The target was a MIP18 family-like domain-containing protein from Thermococci.

Target sequence (residues cited without a prefix): MKVYMPDREWPEHYRAVLEELAKITDPITGGDILDSGVVAGLEVTEDTLKVWLNFESHAEYNITGESAIAYSKIIGDIMERFALVKFENVYVYDLKNNPVGVFENRGRYRAEDLEGD

Starting antibody Fv (heavy chain H: and light chain L:, each numbered sequentially): VH: QVQLVESGGGVVRPGRSLRLSCAASGFTFSDYWMNWVRQAPGKGLEWVAYITSSLGYTYYRDSVKGRFTISRDDSKNTLYLQMNSLRTEDTAVYYCARRPPPWLVPFYGEGGLNVWGLGTTVTVSS VL: DIVMTQSPLSLSVTPGEPASISCRSSQSLARFTGNDSLDWYLQKPGHSPQLLIYLASNRASGVPDRFSGSGSGTEYTLKISRVEAEDVGVYYCMQFDGKLYTFGQGTKLEIK

The two are predicted to dock like this:
């Protein structure tokens, strides 16, 4: 995990992802998920995006039910922006490294299946 | 309570345009992916297009790509299908249908195209 | 594109007896989102389609437990343990391949 900090210098492929993440609104604070501190870190490869989210740092997030819905919306927005558009694999984790969102394009089309026919 | 109502169908000649609407009620429209599914007379179901929730990304079956445009207005709880350059093979009943985002099934406790409208009929004939 | 092939295309069943409908995909569905993205729908005569089963084996809300789904990879089955009169209609499988949806051609179920 590369920790997100506003003043960190990022390689171009990381900056492209961060620009897209900055367009995602935190429904609790009304700001973007970079400014609100929800994005704790990321890893970007040619085919895979990993994002770590920090929901536990927001005291206002610990409201029963409503916080879970707000978190699910942020996860869903990350998935829509990247999993259907740019990356073959997208993973979203909490700060304890639990996967909270998974998209894997594990072979919509497998050469092995064709050979086995 | 949870309801989808299509409108805007009709009889048109090939090459013309129609705009379908689907009015949603009884649920938080902006949380769901929305779909158009059609059924030609005496034929099976055929998926046409969907639009994602929040970000509004669109996907189309190949035979309508470039001719049809799916859109949504979350402030009006309404889904649209703009159908241009209509062909006789577009003749069908058009249903709107909702589904939860695929990754969020545990949070919603539901999946699949779980609410359908009654459909609106489009007839394209010369 | 993935082709979904259903069998049989029609069947007649005596009330109270079981029925089984299969759906075969031209490519494996096991690789999308960690679950097999295959749904089953029923269209009763004169009605809109309704969801029966999602993600291969989960019953939708309000669907009787006599309906069950199973299968993985390229082969999926819908079973009705005891067919009732209200089960008449056309059954469709549908897949999601990560971007696009495809329906099977349908299976008509009739009562003898």
């Amino acid at each position: 995990m590369k920790v997100y900090m506003p003043d960190r210098e990022w390689p171009e492929h990381y900056r492209a992802v961060l620009e897209e993440l900055a367009k995602i609104t935190d429904p609790i604070t009304g700001g973007d998920i970079l400014d609100s501190g929800v994005v704790a870190g990321l890893e970007v490869t040619e085919d895979t995006l990993k994002v770590w989210l920090n929901f536990e740092s927001h005291a206002e997030y610990n409201i029963t039910g409503e916080s879970a819905i707000a978190y699910s919306k942020i996860i869903g927005d990350i998935m829509e922006r990247f999993a259907l558009v740019k990356f073959e694999n997208v993973y979203v984790y909490d700060l304890k490294n639990n996967p909270v969102g998974v998209f894997e394009n594990r072979g919509r089309y497998r050469a092995e299946d064709l050979e086995g026919d | 309570q949870v309801q989808l109502v299509e409108s805007g169908g009709g009889v048109v000649r090939p090459g013309r345009s129609l705009r379908l609407s689907c009015a949603a009620s009884g649920f938080t429209f902006s949380d769901y992916w929305m779909n158009w599914v059609r059924q030609a007379p005496g034929k099976g179901l055929e998926w046409v297009a969907y639009i994602t929730s929040s970000l509004g990304y669109t996907y189309y079956r190949d035979s309508v790509k470039g001719r049809f445009t799916i859109s949504r207005d979350d402030s009006k709880n309404t889904l649209y299908l703009q159908m241009n350059s209509l062909r006789t093979e577009d003749t069908a009943v058009y249903y709107c249908a909702r589904r939860p985002p695929p990754w969020l099934v545990p949070f919603y406790g539901e999946g699949g195209l779980n609410v359908w409208g009654l459909g609106t009929t489009v007839t394209v004939s010369s | 594109d993935i082709v979904m092939t259903q069998s049989p295309l029609s069947l007649s069943v005596t009330p109270g007896e079981p029925a089984s409908i299969s759906c075969r995909s031209s490519q494996s569905l096991a690789r999308f989102t960690g679950n097999d993205s295959l749904d089953w729908y029923l269209q009763k005569p004169g009605h809109s389609p309704q969801l029966l089963i999602y993600l291969a084996s989960n019953r939708a809300s309000g669907v009787p437990d006599r309906f069950s789904g199973s299968g993985s990879g390229t082969e999926y089955t819908l079973k009705i343990s005891r067919v009732e009169a209200e089960d008449v209609g056309v059954y469709y499988c549908m897949q999601f391949d990560g971007k696009l949806y495809t329906f099977g051609q349908g299976t008509k179920l009739e009562i003898k």

All structures and effects on binding were computed rather than measured.

Making H:G56E/H:Y57P in the starting design, the first baseline, sent predicted binding down sharply. In CDR-H2, H:G56 had grazed target E80 and H:Y57 had rested against V85, but the variant could not be placed reliably on the target. A carboxylate near E80 may have been repelled, or proline may have distorted the loop. The pair was discarded.

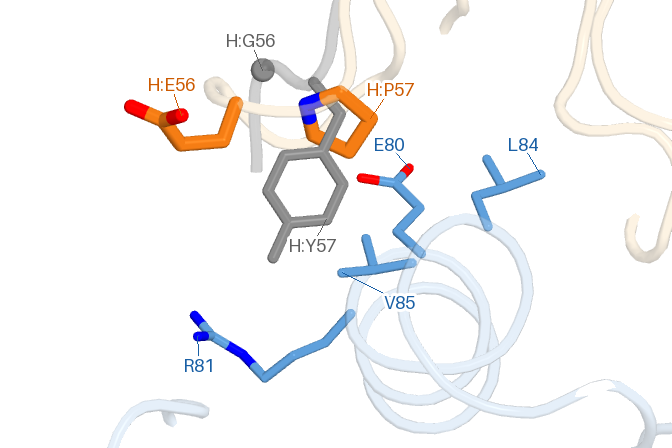
H:G56E/H:Y57P laid onto the baseline pose near target E80, R81, L84 and V85, with old side chains gray, new ones orange and target residues blue. These views use one predicted model apiece and draw its polar contacts as dashes; a bond that most other predictions lack is treated as absent in the text.

The notable thing about H:G56R was that it weakened the predicted interaction. Glycine's faint contact with E80 gave way to an uncertain binding mode, and the baseline stood. A charge complementary to E80 had not helped, which suggested that this turn had little tolerance for a long side chain.

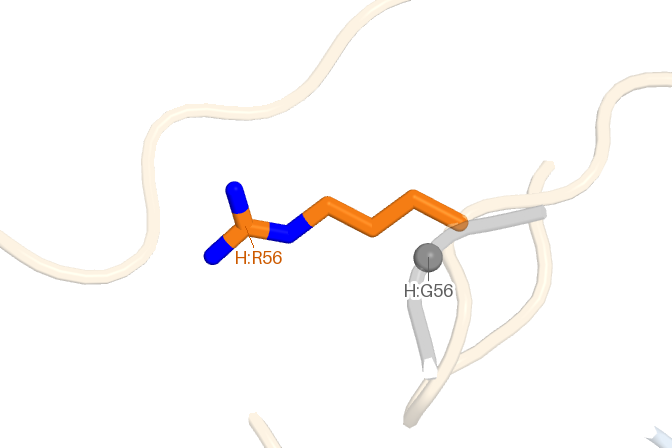
H:G56R, with no target residue near enough to be drawn.

With H:Y59D, the binder was predicted to grip the target about as well as before. This CDR-H2 tyrosine had lain against target L84, whereas aspartate found no lasting partner. H:Y57 took up contact with L84 and H:L104 reached I75, which may have made up for the missing ring. The change was not kept.

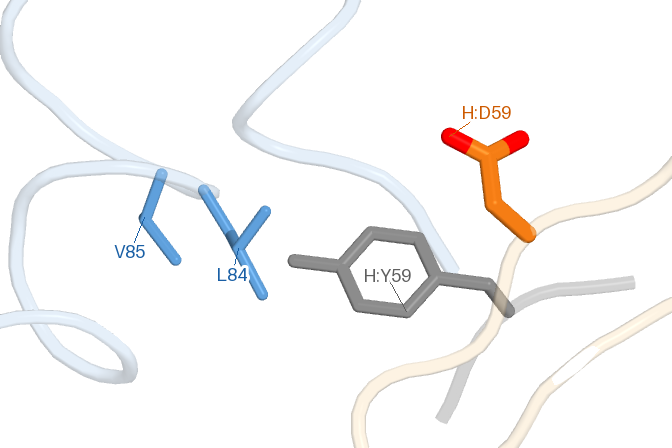
H:Y59D beside target L84 and V85.

H:Y57W/L:G98D, in CDR-H2 and CDR-L3, disfavored binding in the model. H:Y57 had covered target V85 and L:G98 had brushed L84, while the variant had no dependable pose and was set aside. Either a bulkier ring or a charge beside this nonpolar patch could have been responsible.

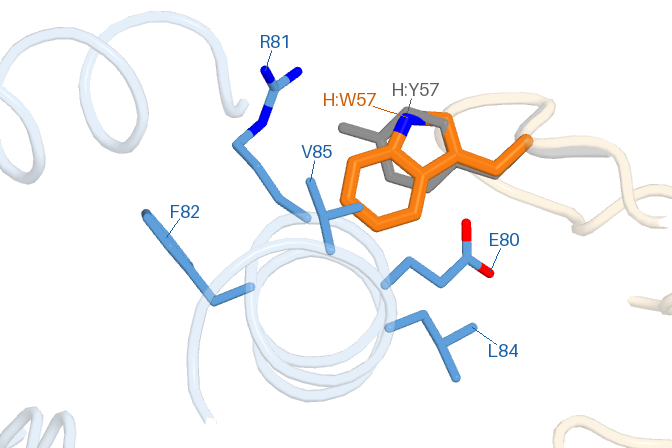
H:Y57W laid onto the baseline pose among target E80, R81, F82, L84 and V85.

The predicted outcome of L:T33R was essentially no change. Neither threonine nor arginine at this CDR-L1 position held a steady contact. In CDR-H3, H:W103 gained a main-chain hydrogen bond with target V102 and contact with F103, while H:F107 left S72. These differences may have offset one another, and the baseline was retained.

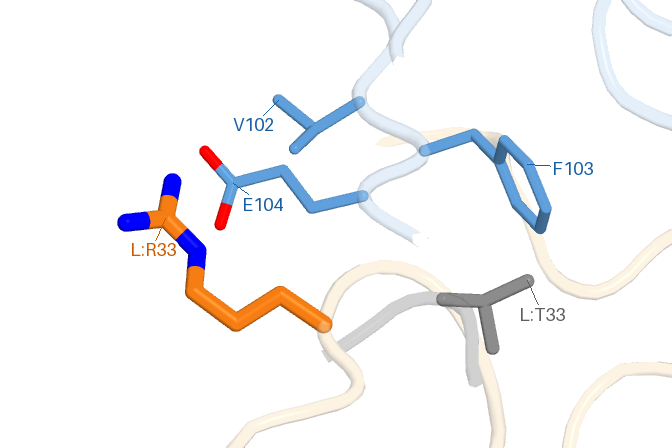
L:T33R near target V102, F103 and E104.

Next came H:S53M/L:R31N, which hurt predicted binding. H:S53 in CDR-H2 had hydrogen-bonded to target E80, and L:R31 in CDR-L1 had skimmed E104 and R106. Methionine has no hydroxyl to supply that bond, but with paired changes and no trustworthy pose, the cause remained open. Neither change was carried forward.

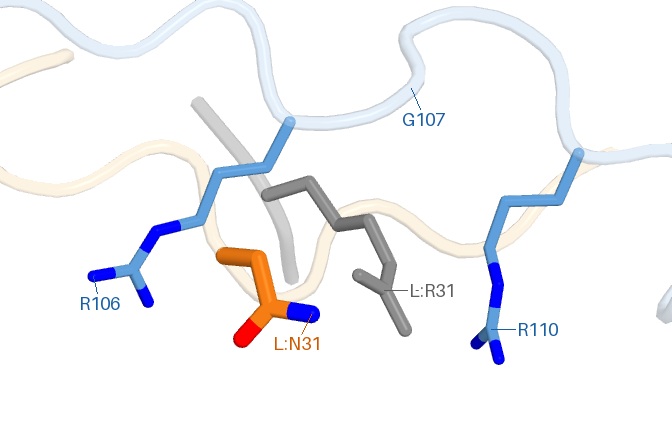
L:R31N laid onto the baseline pose near target R106, G107 and R110.

When H:G56A was made, predicted binding stayed put. Alanine kept the glancing contact with E80, although the pose shifted, H:S54 lost its hydrogen bond to D77, and H:L104 and H:F107 withdrew from S72. A methyl group thus seemed acceptable where arginine had not been, but glycine remained in the baseline.

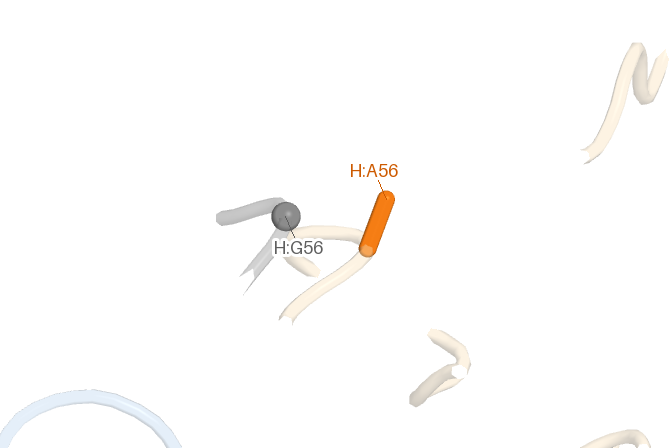
H:G56A, with no target residue within drawing distance.

The main point about H:T52R was that it weakened the modelled interaction. This CDR-H2 threonine had both nestled against target E80 and hydrogen-bonded to it, and without it no convincing complex emerged. Arginine can pair with glutamate, but it was probably too long for a site filled by a short hydroxyl-bearing residue. Threonine was kept.

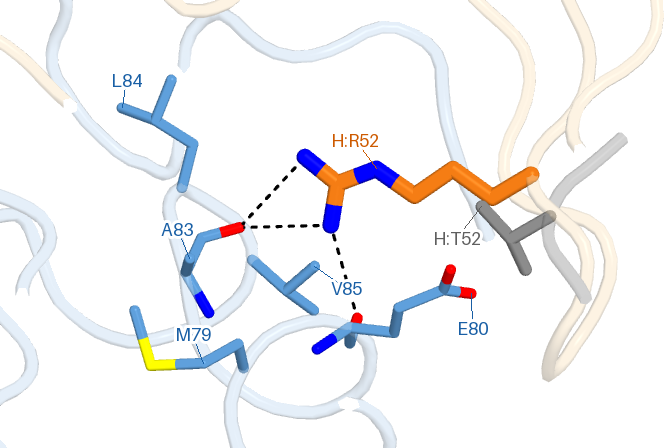
H:T52R with target M79, E80, A83, L84 and V85.

With L:R31K/L:K99R, the computed grip was about the same. The pose moved, and L:K31 grazed only R106, where arginine had also reached E104. In CDR-L3, L:R99 exchanged lysine's packing against target L84 for light touches on A83, L84, F87, F103 and N105. Both changes preserved charge, perhaps explaining the tolerance, and neither entered the baseline.

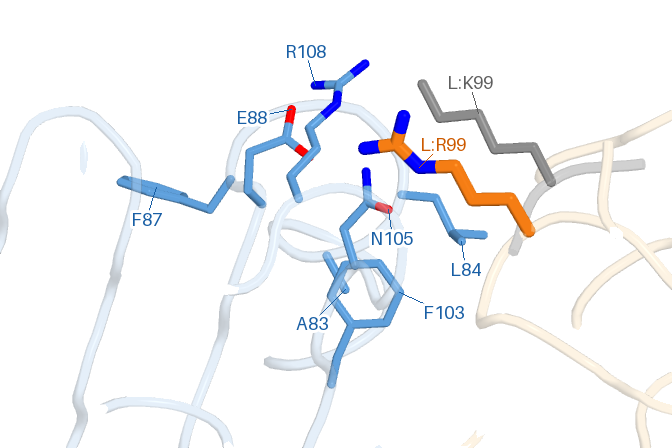
L:K99R among target A83, L84, F87, F103 and N105.

Within CDR-H2, H:Y57E disfavored predicted binding and was dropped. Tyrosine had leaned on target V85, whereas the glutamate variant could not be positioned with confidence. The loss of an aromatic face and the arrival of a negative charge near E80 were both plausible causes. Proline and tryptophan had also fared poorly here, though only alongside other changes.

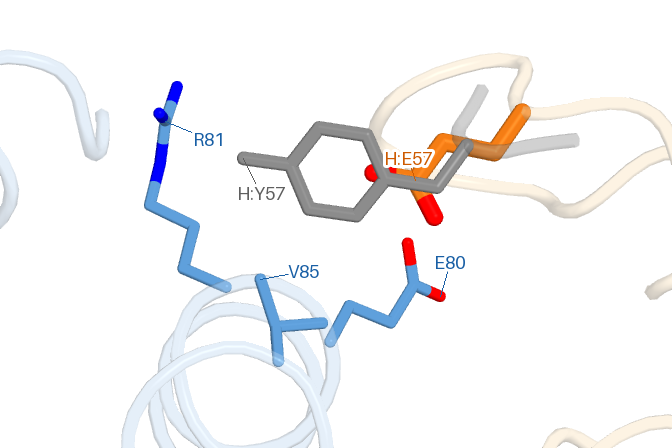
H:Y57E near target E80, R81 and V85.

The outcome of L:A30P/L:K99R was an improvement in predicted engagement, and this variant became the baseline. L:A30 in CDR-L1 had lacked a stable contact, but proline settled against target F103 and N105, while L:R99 touched L84 more lightly than lysine had. In the shifted pose, L:R31 formed a main-chain hydrogen bond with E104, L:Q27 met R108 and H:L104 met G76. Proline may have both stiffened the loop and supplied a nonpolar surface, but neither change was tested alone, so the credit belonged to the pair.

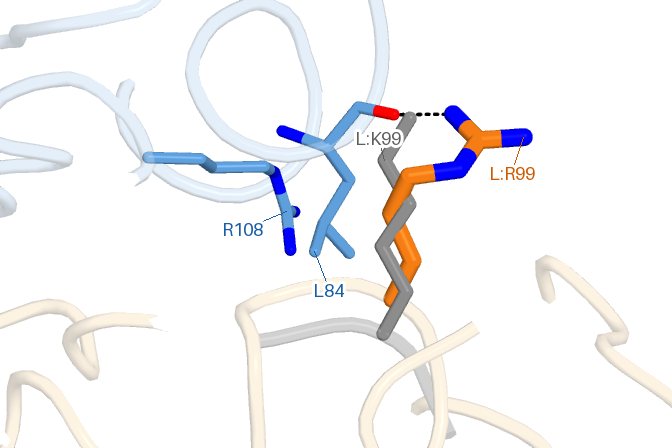
L:K99R beside target L84 and R108.

The next case, L:R31N/L:T33E, hurt binding in the model and was not adopted. L:N31 preserved the main-chain bond to target E104 but gave up arginine's salt bridge to it, along with packing against the like-charged R106. L:E33 still bonded to the backbone of V102, though no longer from its own backbone. H:Y57 gained contact with E80, but H:S54 lost a backbone hydrogen bond there, H:L104 left G76 and H:F107 left I75. A more negative loop may have suited the neighborhood of E104 poorly.

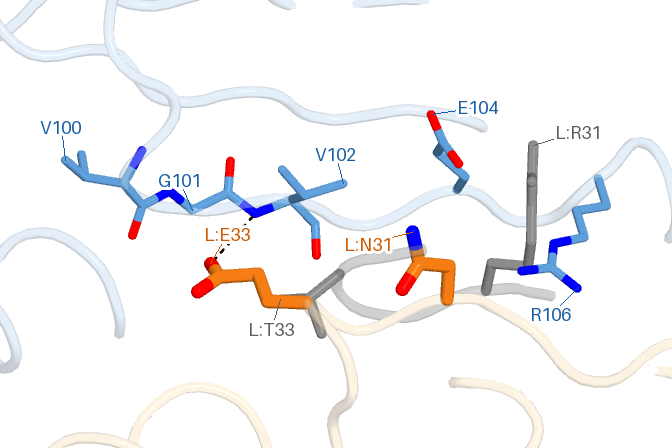
L:R31N/L:T33E along target V100, G101, V102, E104 and R106.

Making L:Y101F raised predicted binding, and the change joined the baseline. Neither ring at this CDR-L3 position contacted the target steadily, so direct contacts did not explain the gain. Elsewhere, L:I2 met R108, L:T33 added a hydrogen bond to the V102 backbone and L:D97 bonded to Y109, while H:W33 and H:Y59 released L84 and H:Y57 released V85. Removing the hydroxyl may have let the light-chain loops seat more closely.

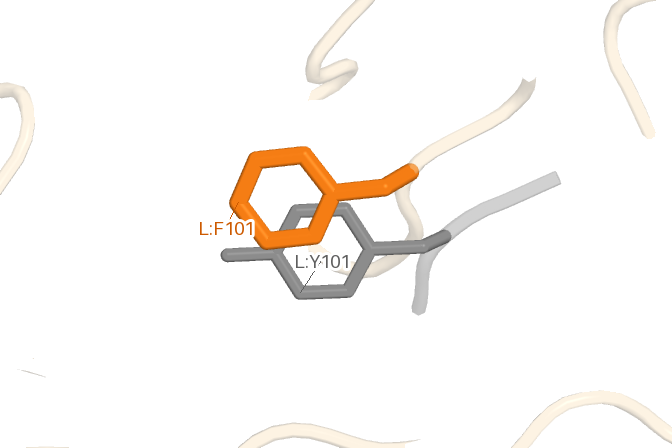
L:Y101F, with no target residue close enough to appear.

What mattered about H:E110R was that it weakened the predicted interaction, so glutamate stayed. Neither residue at this CDR-H3 position had a persistent target partner, and the contacts left the loss unexplained. Reversing the charge might have affected the loop's shape or longer-range electrostatics.

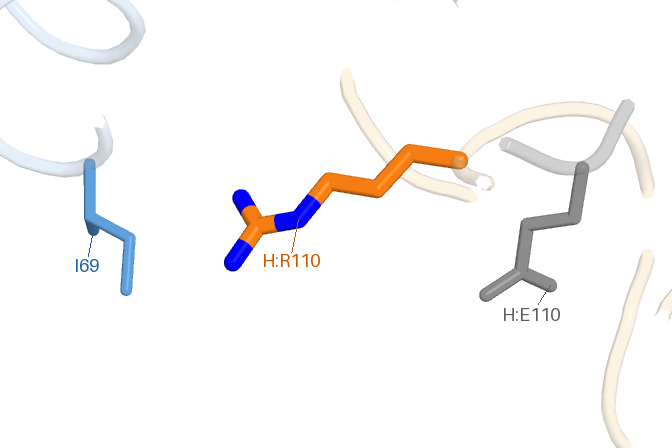
H:E110R near target I69.

With H:L55A/L:F32Y, the binder was predicted to grip far worse, and the baseline held. H:A55 in CDR-H2 retained the backbone hydrogen bond to target E80 but lost leucine's packing against E80 and R81. L:Y32 in CDR-L1 lay on F103 as phenylalanine had. Contacts returned at L84 and between H:S53 and E80, while the light chain lost packing at E104, a hydrogen bond to V102 and a salt bridge to R108. The missing leucine bulk was a plausible cause, although the added hydroxyl could not be excluded.

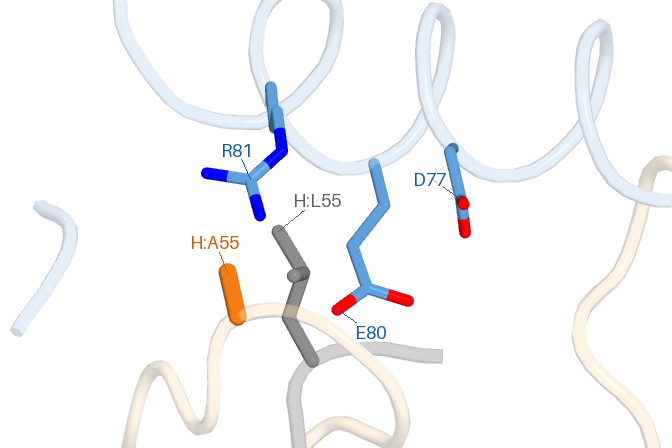
H:L55A beside target D77, E80 and R81.

In CDR-H3, H:W103F strongly disfavored predicted binding and was rejected. Tryptophan had pressed against target M79 and E80, whereas phenylalanine touched M79, A83 and F103. Despite some new CDR-H2 packing, H:S54 lost its hydrogen bond to D77, H:F107 left S72 and L:P30 left N105. Aromatic character alone seemed insufficient, and the larger indole may have kept the surrounding loops in register.

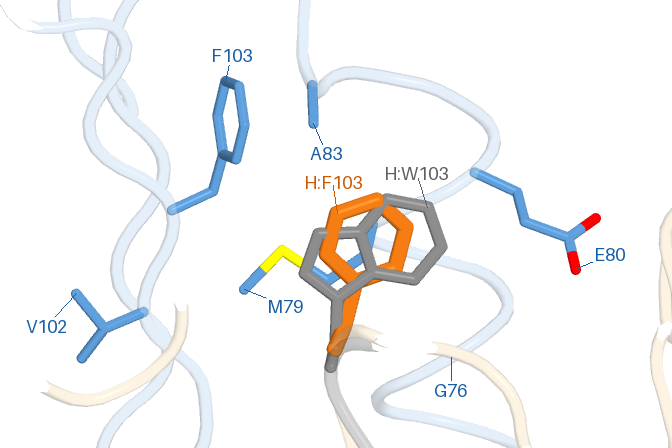
H:W103F among target G76, M79, E80, A83, V102 and F103.

The outcome of H:L55G/H:W103Y was a large loss of predicted engagement, which left the baseline in place. Glycine kept none of leucine's contacts with target E80 and R81. Tyrosine lay against G76 and M79 and hydrogen-bonded to E80, where tryptophan had packed. H:S53 and H:S54 also gained bonds to E80, but contacts with D77, N105 and R108 were lost. Added polar bonds apparently could not replace the nonpolar bulk, although the share of each change was unresolved.

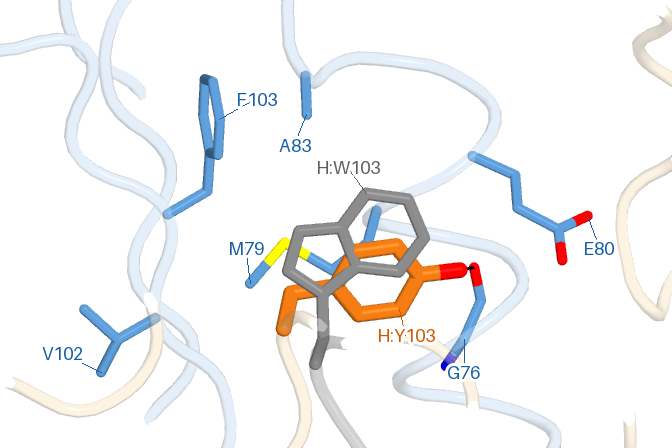
H:W103Y among target G76, M79, E80, A83, V102 and F103.

The best design carried L:A30P/L:K99R/L:Y101F. It was predicted to bind far better than the starting design, with moderate confidence in the modelled interface.

Final sequence: VH: QVQLVESGGGVVRPGRSLRLSCAASGFTFSDYWMNWVRQAPGKGLEWVAYITSSLGYTYYRDSVKGRFTISRDDSKNTLYLQMNSLRTEDTAVYYCARRPPPWLVPFYGEGGLNVWGLGTTVTVSS VL: DIVMTQSPLSLSVTPGEPASISCRSSQSLPRFTGNDSLDWYLQKPGHSPQLLIYLASNRASGVPDRFSGSGSGTEYTLKISRVEAEDVGVYYCMQFDGRLFTFGQGTKLEIK

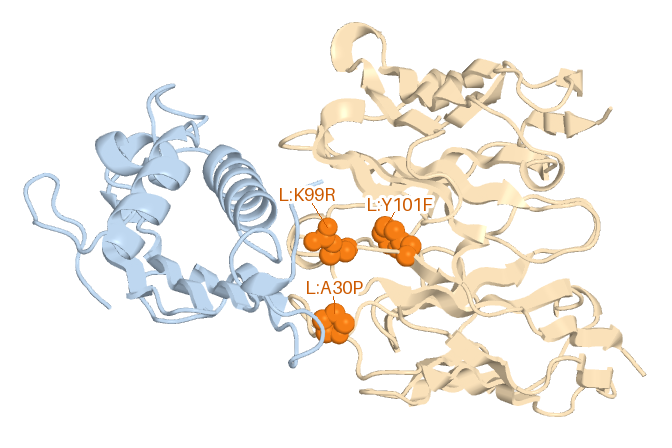
The whole final complex, with the target pale blue, the binder pale orange and the side chains of L:A30P/L:K99R/L:Y101F as orange spheres.

Overall, the predictions favored a binder that held both the target's helix around E80 and its strand and loop from V102 to Y109. On the helix, H:T52, H:S54 and H:W33 supplied hydrogen bonds to E80, with H:S54 also reaching D77. Around them the preferred side chains were bulky and nonpolar: tryptophan at H:103 against M79 and E80, and probably leucine at H:55 against E80 and R81. H:L104 and H:F107 covered S72 and I75.

Along the strand, the favored arrangement placed the rings of L:P30 and L:F32 on target F103 and paired the backbones of L:R31 and L:T33 with E104 and V102. L:R99 lay against L84, Y109 and L114, while phenylalanine at L:101 appeared to help indirectly. Complementary charges completed the interface, with H:D31 at K73, L:D36 at R106, L:D97 at R108, and L:R99 and H:K65 at D117.

The predictions argued against a smaller ring at H:103, arginine at H:52, H:56 or H:110, and glutamate at H:57. On the weaker evidence of paired changes, they also discouraged trimming H:L55 or making CDR-L1 more negative. Near E80, fit appeared to matter more than an opposite charge.